# Designing a helical minibinder against a Thorarchaeota rubrerythrin-domain protein

The chemical problem at this site was a mixed surface. Nonpolar leucine, valine, isoleucine and proline side chains lay among acids, arginines and small polar residues, spread over both helices and loops. A binder had to cover nonpolar surface without stripping water from polar groups and leaving them unpaired.

The target was a rubrerythrin diiron-binding domain-containing protein from Candidatus Thorarchaeota: MELGTLGAVLKFALDIENRACSFYELACSATTNPNLVAQFEELVQRGQKRIETLMRIRREHTTEMILEPITGLNSDTYNPITAIPEGGDEGTLQLVAVAIETELRDFYTAAAIKIGFLSEVAYSFEQLADENSEAIQHLSRGF

The starting design was a 63-residue minibinder: SPEKEERQFEQLMEALRKVLVTMEELLASTTDPEERESIEGFIEKAEKLMARSIASHEEKLAQ

Computed backbone of the complex, before any changes:
Amino acid sequence: MELGTLGAVLKFALDIENRACSFYELACSATTNPNLVAQFEELVQRGQKRIETLMRIRREHTTEMILEPITGLNSDTYNPITAIPEGGDEGTLQLVAVAIETELRDFYTAAAIKIGFLSEVAYSFEQLADENSEAIQHLSRGF
Amino acid sequence: SPEKEERQFEQLMEALRKVLVTMEELLASTTDPEERESIEGFIEKAEKLMARSIASHEEKLAQ
């Protein structure tokens, strides 16, 4: 589905952030490794702060929600898996986490370009993408 | 359902392909030997999961 307005972009961003947080909560209960639990708990807390940021942007930019048509940003491109694959182990949880963080990074990077006309919002999306890049590095370097 | 299982398989394969691309990019810019070893282990785990998922999917199609 094409995300044609800032309002549509933010609604989709909130949806994928909530789904990501739900996965990280599930992952906390799917392993007994205390280092992995701590990492997934941090990602839940990070995700809650990211959701708060997105809701603040929506409140502060109410008049811009419909002002400019956005083109070339499609929600079907950014559909992260949020379920544990059958037969998965602790390594599978980390793989899914990296996959989620990669989808989020790519989404916010693309969205920041498309909303460049709102420089404060675009900057916020770039910072969100940078946080995803940091999480990918921490997840892939082990504990 | 068969339709749900097919969607889940396709979604997993796409996700793992993106992980592999991302890990190869990270590996290309990483010089620390311990970090490289960790990333290489991550790639191996992703490739192993892909292979197991493909084999399981092919087995179901043959039924």

All structures and binding effects described here were computed and would need experiments to confirm them.

In the starting model, the binder's first helix ran from target Asn79 and Ile81, across Val98 and Ala99, to Gln137. Its second helix came back from target Arg141 toward Leu95. Each variant was made from the running best and judged against it.

## 1. L26P

Binder Leu26, late in the first helix, rested against target Gln137. The prediction marked L26P as a likely setback, and a large one. The proline touched target Arg141 instead. Proline lacks the backbone NH that a helix uses for hydrogen bonding, so a disturbed helix may have mattered more than the exchanged contact. The starting design remained the running best.

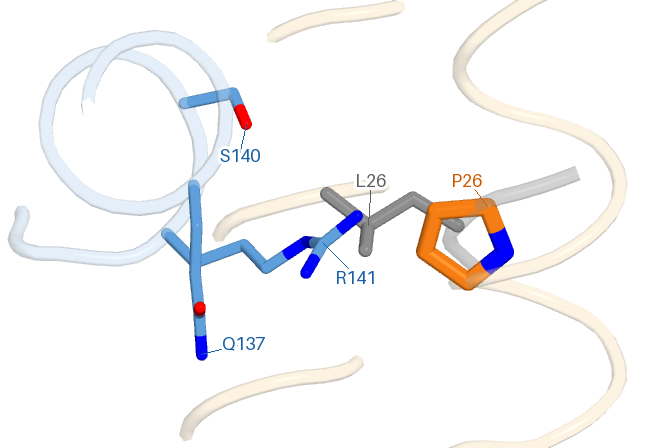
L26P near target Gln137, Ser140 and Arg141, with the old side chain in gray, the new one in orange and target residues in blue. Here and below, any dashes link polar atoms that lie close in one sampled model; the discussion ignores those that don't recur across predictions.

## 2. K18S and A46L

Binder Lys18, in the first helix, formed a salt bridge with target Glu103 and a hydrogen bond to the Thr77 backbone. Binder Ala46, in the second, only grazed target Leu95. Predicted binding after K18S and A46L deteriorated sharply, and both were discarded. The binder could not be placed reliably, so no new contacts could be described. Losing the lysine's polar anchor or crowding position 46 could each have been responsible.

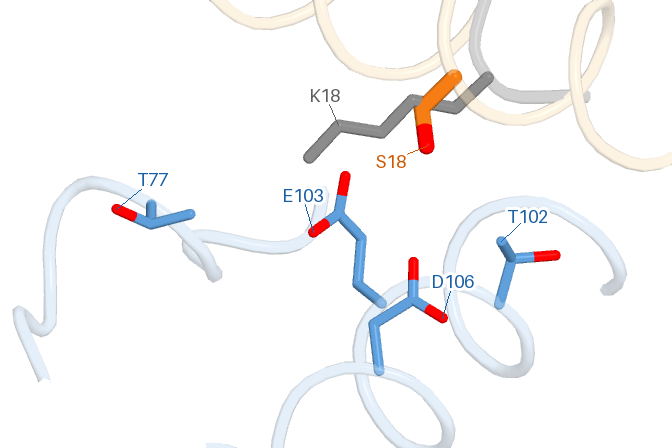
K18S with target Thr77, Thr102, Glu103 and Asp106.

## 3. K45Y

Binder Lys45, in the second helix, made only glancing contact with target Gly91, Gln94 and Leu95. The computed effect of K45Y on binding was an improvement, and this variant became the running best.

The tyrosine lay against target Asp89, Gly91, Thr92, Leu95 and Phe143, and hydrogen-bonded to Asp89 and to both the side chain and backbone of Thr92. Elsewhere, binder Phe42 gained contact with target Phe143, while binder Gln11 lost its packing against target Ile81 and binder Ser38 lost a hydrogen bond to the backbone of target Gly142. A broad, rigid ring probably filled this junction of loop and helix better than a flexible, charged chain.

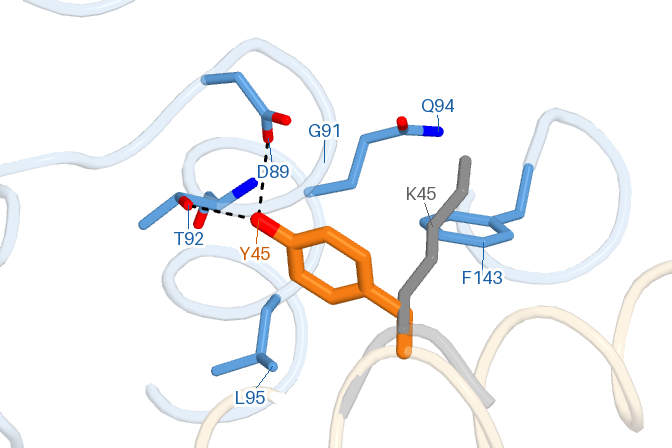
K45Y among target Asp89, Gly91, Thr92, Gln94, Leu95 and Phe143.

## 4. L49F

Binder Leu49, one helical turn beyond Tyr45, scarcely reached target Leu95. L49F could be thought of as a predicted upgrade to binding, and it was carried forward alongside K45Y. The phenylalanine packed against target Pro85, Thr92 and Leu95. Its longer reach apparently closed a gap to the target loop, where proline offered a good nonpolar partner for an aromatic ring.

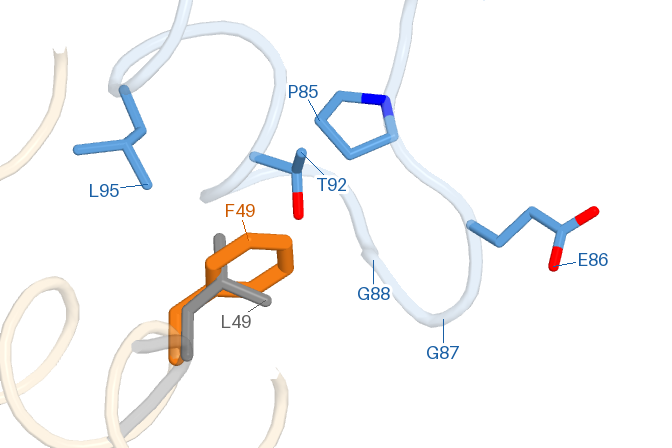
L49F beside target Pro85 through Gly88, Thr92 and Leu95.

## 5. Y45H and F49W

Binder Tyr45 held its hydrogen bonds and packing around target Asp89 and Thr92, while binder Phe49 covered target Pro85, Thr92 and Leu95. With Y45H and F49W, the binder was predicted to grip the target far worse, and neither was kept.

Histidine retained a hydrogen bond to target Asp89 and contact with Gly91, Leu95 and Phe143, but lost Thr92 entirely. Tryptophan touched the same residues as phenylalanine had. The smaller, more polar ring at 45 may have covered its patch poorly, or the bulkier ring at 49 may have fitted awkwardly. The paired change could not separate these explanations.

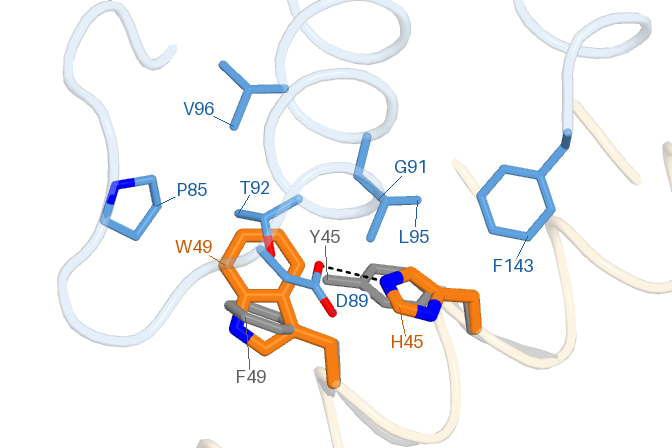
Y45H and F49W with target Pro85, Asp89, Thr92, Leu95 and Phe143.

## 6. L12N and F42M

Binder Leu12, in the first helix, brushed target Ile81 and Pro85. Binder Phe42, in the second, lay against target Gln94, Leu95, Val98 and Phe143. Together, L12N and F42M were likely an improvement by the prediction, and both entered the running best.

Asparagine settled against target Ile81, and methionine contacted Gln94, Val98, Ser140 and Phe143. Binder Gln11, Leu16 and Ala46 also gained packing against target Asn79, Ile81 and Leu95, respectively. A flexible methionine may have let the helices seat more closely, but neither mutation was tested alone, so the credit belonged to the pair.

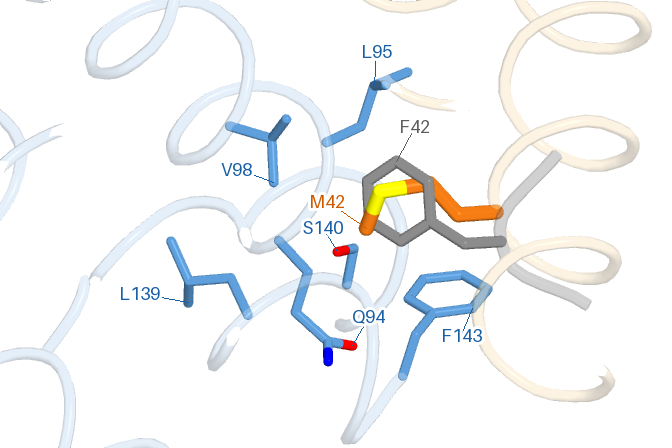
F42M among target Gln94, Leu95, Val98, Leu139, Ser140 and Phe143.

## 7. L16N

Binder Leu16, in the first helix, bridged target Ile81 and Leu95. Modelled binding after L16N deteriorated, so leucine stayed. The asparagine found no stable contact and the binder shifted, losing interactions that included the hydrogen bond from its Lys18 to target Thr77. New packing by binder Lys18 and Val19 evidently did not compensate. A short polar amide was probably a poor match for two hydrocarbon side chains.

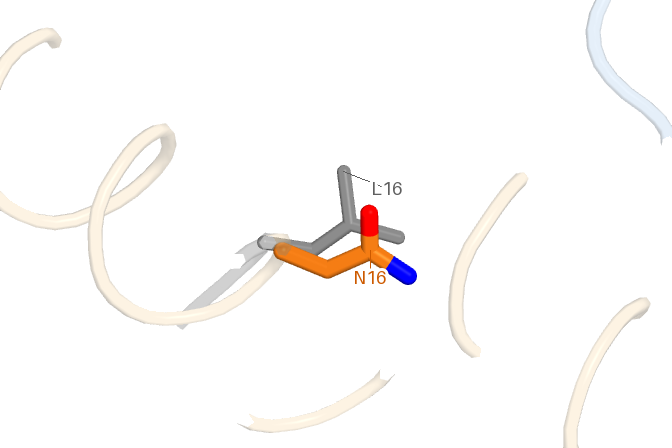
L16N, with the old binder laid onto the new pose and no target residue close enough to be drawn.

## 8. A15V

Binder Ala15, also in the first helix, sat against target Ile81. The predicted effect of A15V on binding, judged against the running best, was a reduction, and alanine was retained. Valine reached target Ala99 and Glu103 as well as Ile81, while binder Gln11 lost contact with target Asn79. Despite touching more residues, the branched side chain may have acted as a wedge in a tight space. Valine also favors helices less than alanine does.

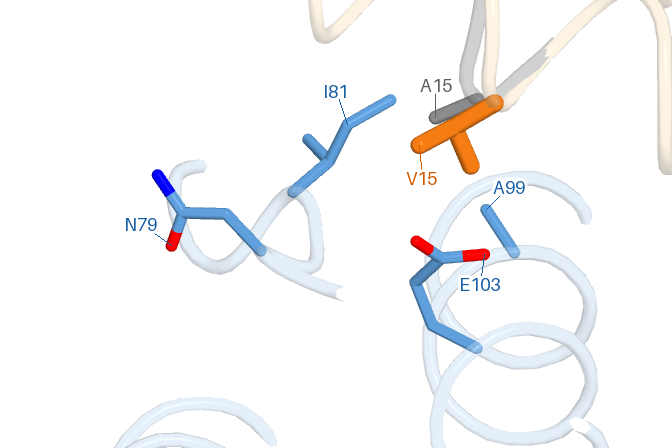
A15V with target Asn79, Ile81, Ala99 and Glu103.

## 9. M23N

Binder Met23, in the first helix, leaned on target Ser140. M23N was best regarded as neutral for predicted binding and was not adopted. Asparagine hydrogen-bonded to that serine. Meanwhile, binder Met42 traded target Ser140 for Leu95, and binder Ala46 lost its Leu95 contact. The new hydrogen bond plausibly just repaid the lost packing and the cost of taking an amide out of water.

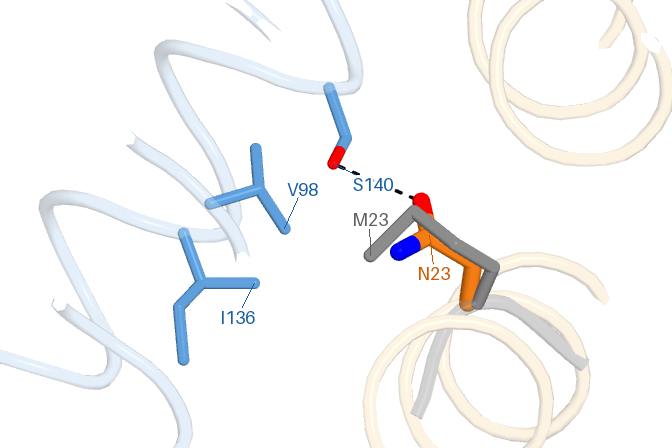
M23N near target Val98, Ile136 and Ser140.

## 10. Y45F

Binder Tyr45 combined ring packing with hydrogen bonds to target Asp89 and Thr92. With Y45F, which removed its hydroxyl, the binder was expected to grip the target about as well as before. Phenylalanine lost the hydrogen bonds but still covered target Asp89, Gly91, Thr92, Leu95 and Phe143. This suggested that the earlier gain from K45Y came mainly from the ring's fit. The running best kept tyrosine.

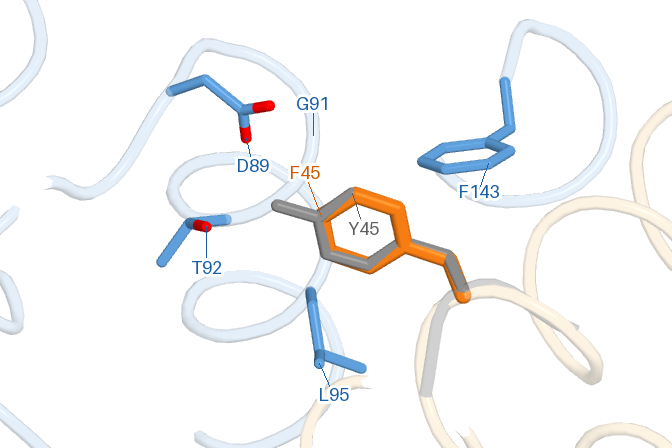
Y45F among target Asp89, Gly91, Thr92, Leu95 and Phe143.

## 11. F49Y

In the running best, binder Phe49 lay against target Pro85 and Leu95. F49Y was likely a wash for computed binding, and phenylalanine stayed. Tyrosine kept both contacts and added no hydrogen bond to the target, so the six-membered ring again seemed to be the useful part.

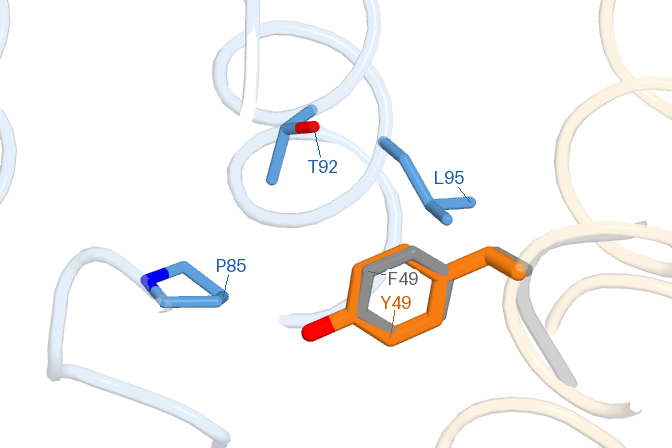
F49Y beside target Pro85, Thr92 and Leu95.

## 12. E35D

Binder Glu35, early in the second helix, formed a salt bridge with target Arg141. Predicted binding after E35D remained comparable, and glutamate was kept. Aspartate preserved both the packing and the salt bridge, probably because the long, flexible arginine could accommodate a shorter acid.

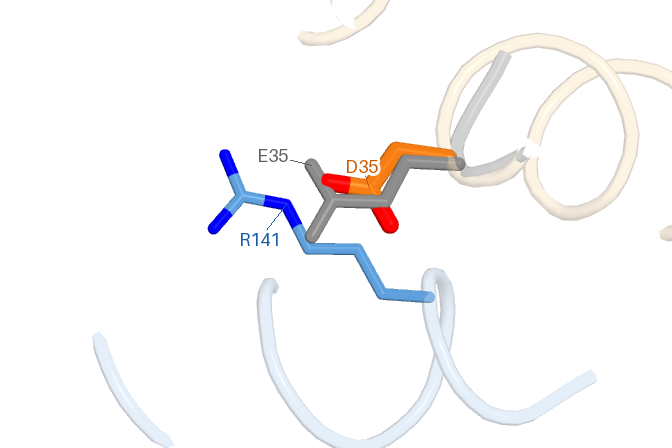
E35D with target Arg141.

## 13. L16D

Binder Leu16 still spanned the nonpolar side chains of target Ile81 and Leu95. The modelled effect of L16D on binding was a large reduction, and the mutation was dropped. Like asparagine, aspartate held no steady contact. The binder shifted again, gaining some packing farther along its first helix but losing interactions with target Thr77, Asn79 and Ile81. Burying a charge generally costs more than burying a neutral amide, which could explain the heavier penalty.

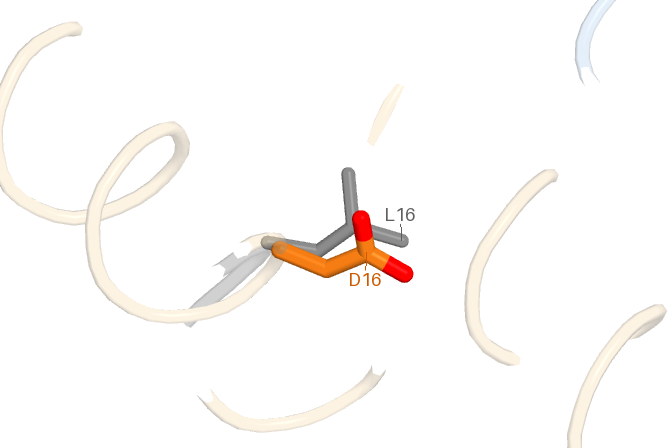
L16D, with the old binder superimposed on the new pose and no target residue near enough to show.

## 14. L26F

Binder Leu26 contacted target Gln137 toward one end of the interface. L26F amounted to a neutral mutation for predicted binding, so leucine remained. The ring kept that contact and added target Ile136 with no evident benefit. This tolerance of extra bulk fitted the idea that proline's problem here had been its backbone.

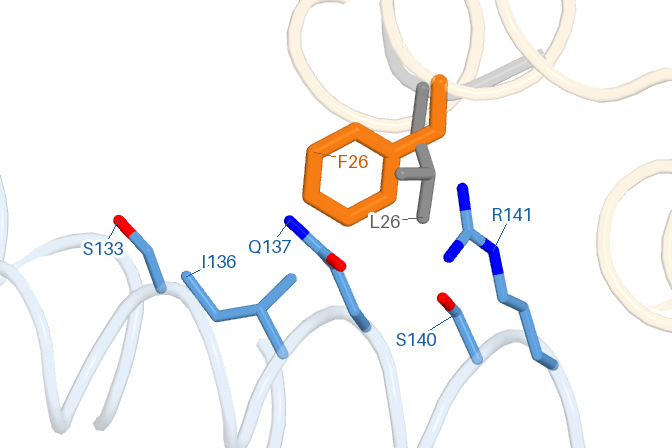
L26F near target Ser133, Ile136, Gln137, Ser140 and Arg141.

## 15. M42I

Binder Met42 reached target Gln94 and Val98 on one side, and Ser140 and Phe143 on the other. With M42I, the binder was predicted to grip the target less well, and methionine stayed. Isoleucine kept only the Ser140 and Phe143 contacts. Being shorter and branched near the backbone, it apparently could not extend to Gln94 and Val98 as both methionine and phenylalanine had.

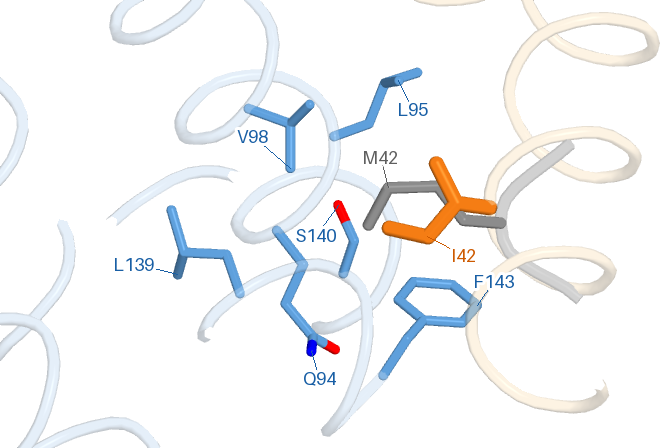
M42I among target Gln94, Leu95, Val98, Leu139, Ser140 and Phe143.

## 16. L16Y

Binder Leu16 covered target Ile81 and Leu95. The calculation made L16Y a likely wash, and it was not carried forward. Tyrosine maintained both contacts and also reached target Ala99. Taken with the asparagine and aspartate variants, this implied that the position needed substantial nonpolar surface but accepted more than one shape.

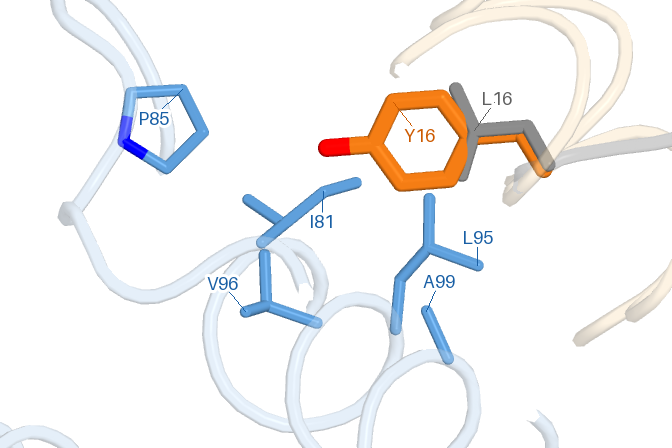
L16Y with target Ile81, Pro85, Leu95, Val96 and Ala99.

## 17. N12D

Binder Asn12 rested against target Ile81. Computed binding after N12D stayed comparable, and asparagine was retained. Aspartate kept the same contact. Position 12 was probably exposed enough for a charge to remain hydrated, unlike position 16 one turn away.

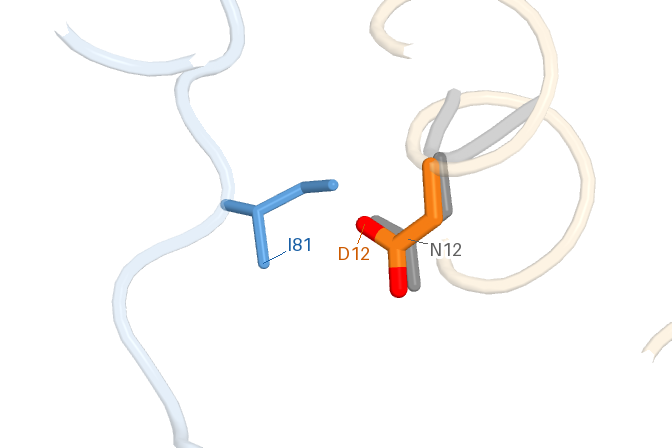
N12D beside target Ile81.

## The final design and what the target wants

The best design overall was variant 6, which carried L12N, F42M, K45Y and L49F: SPEKEERQFEQNMEALRKVLVTMEELLASTTDPEERESIEGMIEYAEKFMARSIASHEEKLAQ

It was predicted to bind far better than the starting design, and its interface was modelled with confidence.

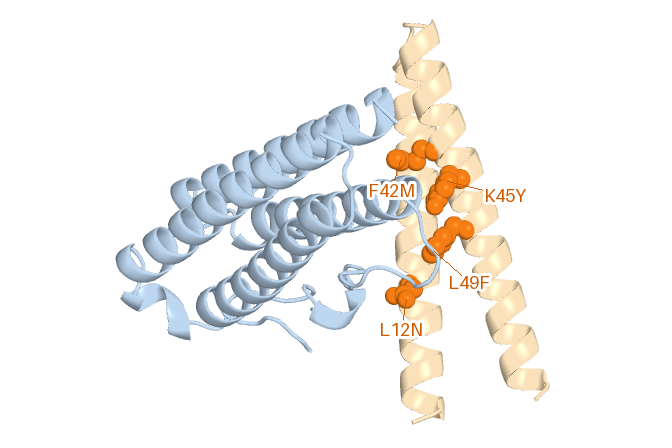
The final complex, with the target in pale blue, the binder in pale orange and side chains that differ from the start as orange spheres.

The predictions favored six-membered aromatic rings at binder positions 45 and 49, covering the target patch around Pro85, Thr92, Leu95 and Phe143. Phenylalanine and tyrosine served about equally at either position. They also favored a large, mostly nonpolar residue at 16 against target Ile81 and Leu95, a small one at 15, and a side chain at 42 long enough to span target Val98 and Phe143, as methionine did.

Salt bridges flanked this core, joining binder Lys18 to target Glu103 and binder Glu35 to target Arg141. Neither charge was removed on its own, so keeping them remained the cautious choice. Binder positions 12, 23, 26 and 35 each tolerated an alternative without a predicted gain.

The predictions argued against a short polar or acidic residue at binder position 16, valine at 15, isoleucine at 42 and proline within the first helix, as well as the pairs K18S with A46L and Y45H with F49W. Overall, they favored well-fitted nonpolar coverage, and extra contacts or hydrogen bonds alone did not reliably improve predicted binding.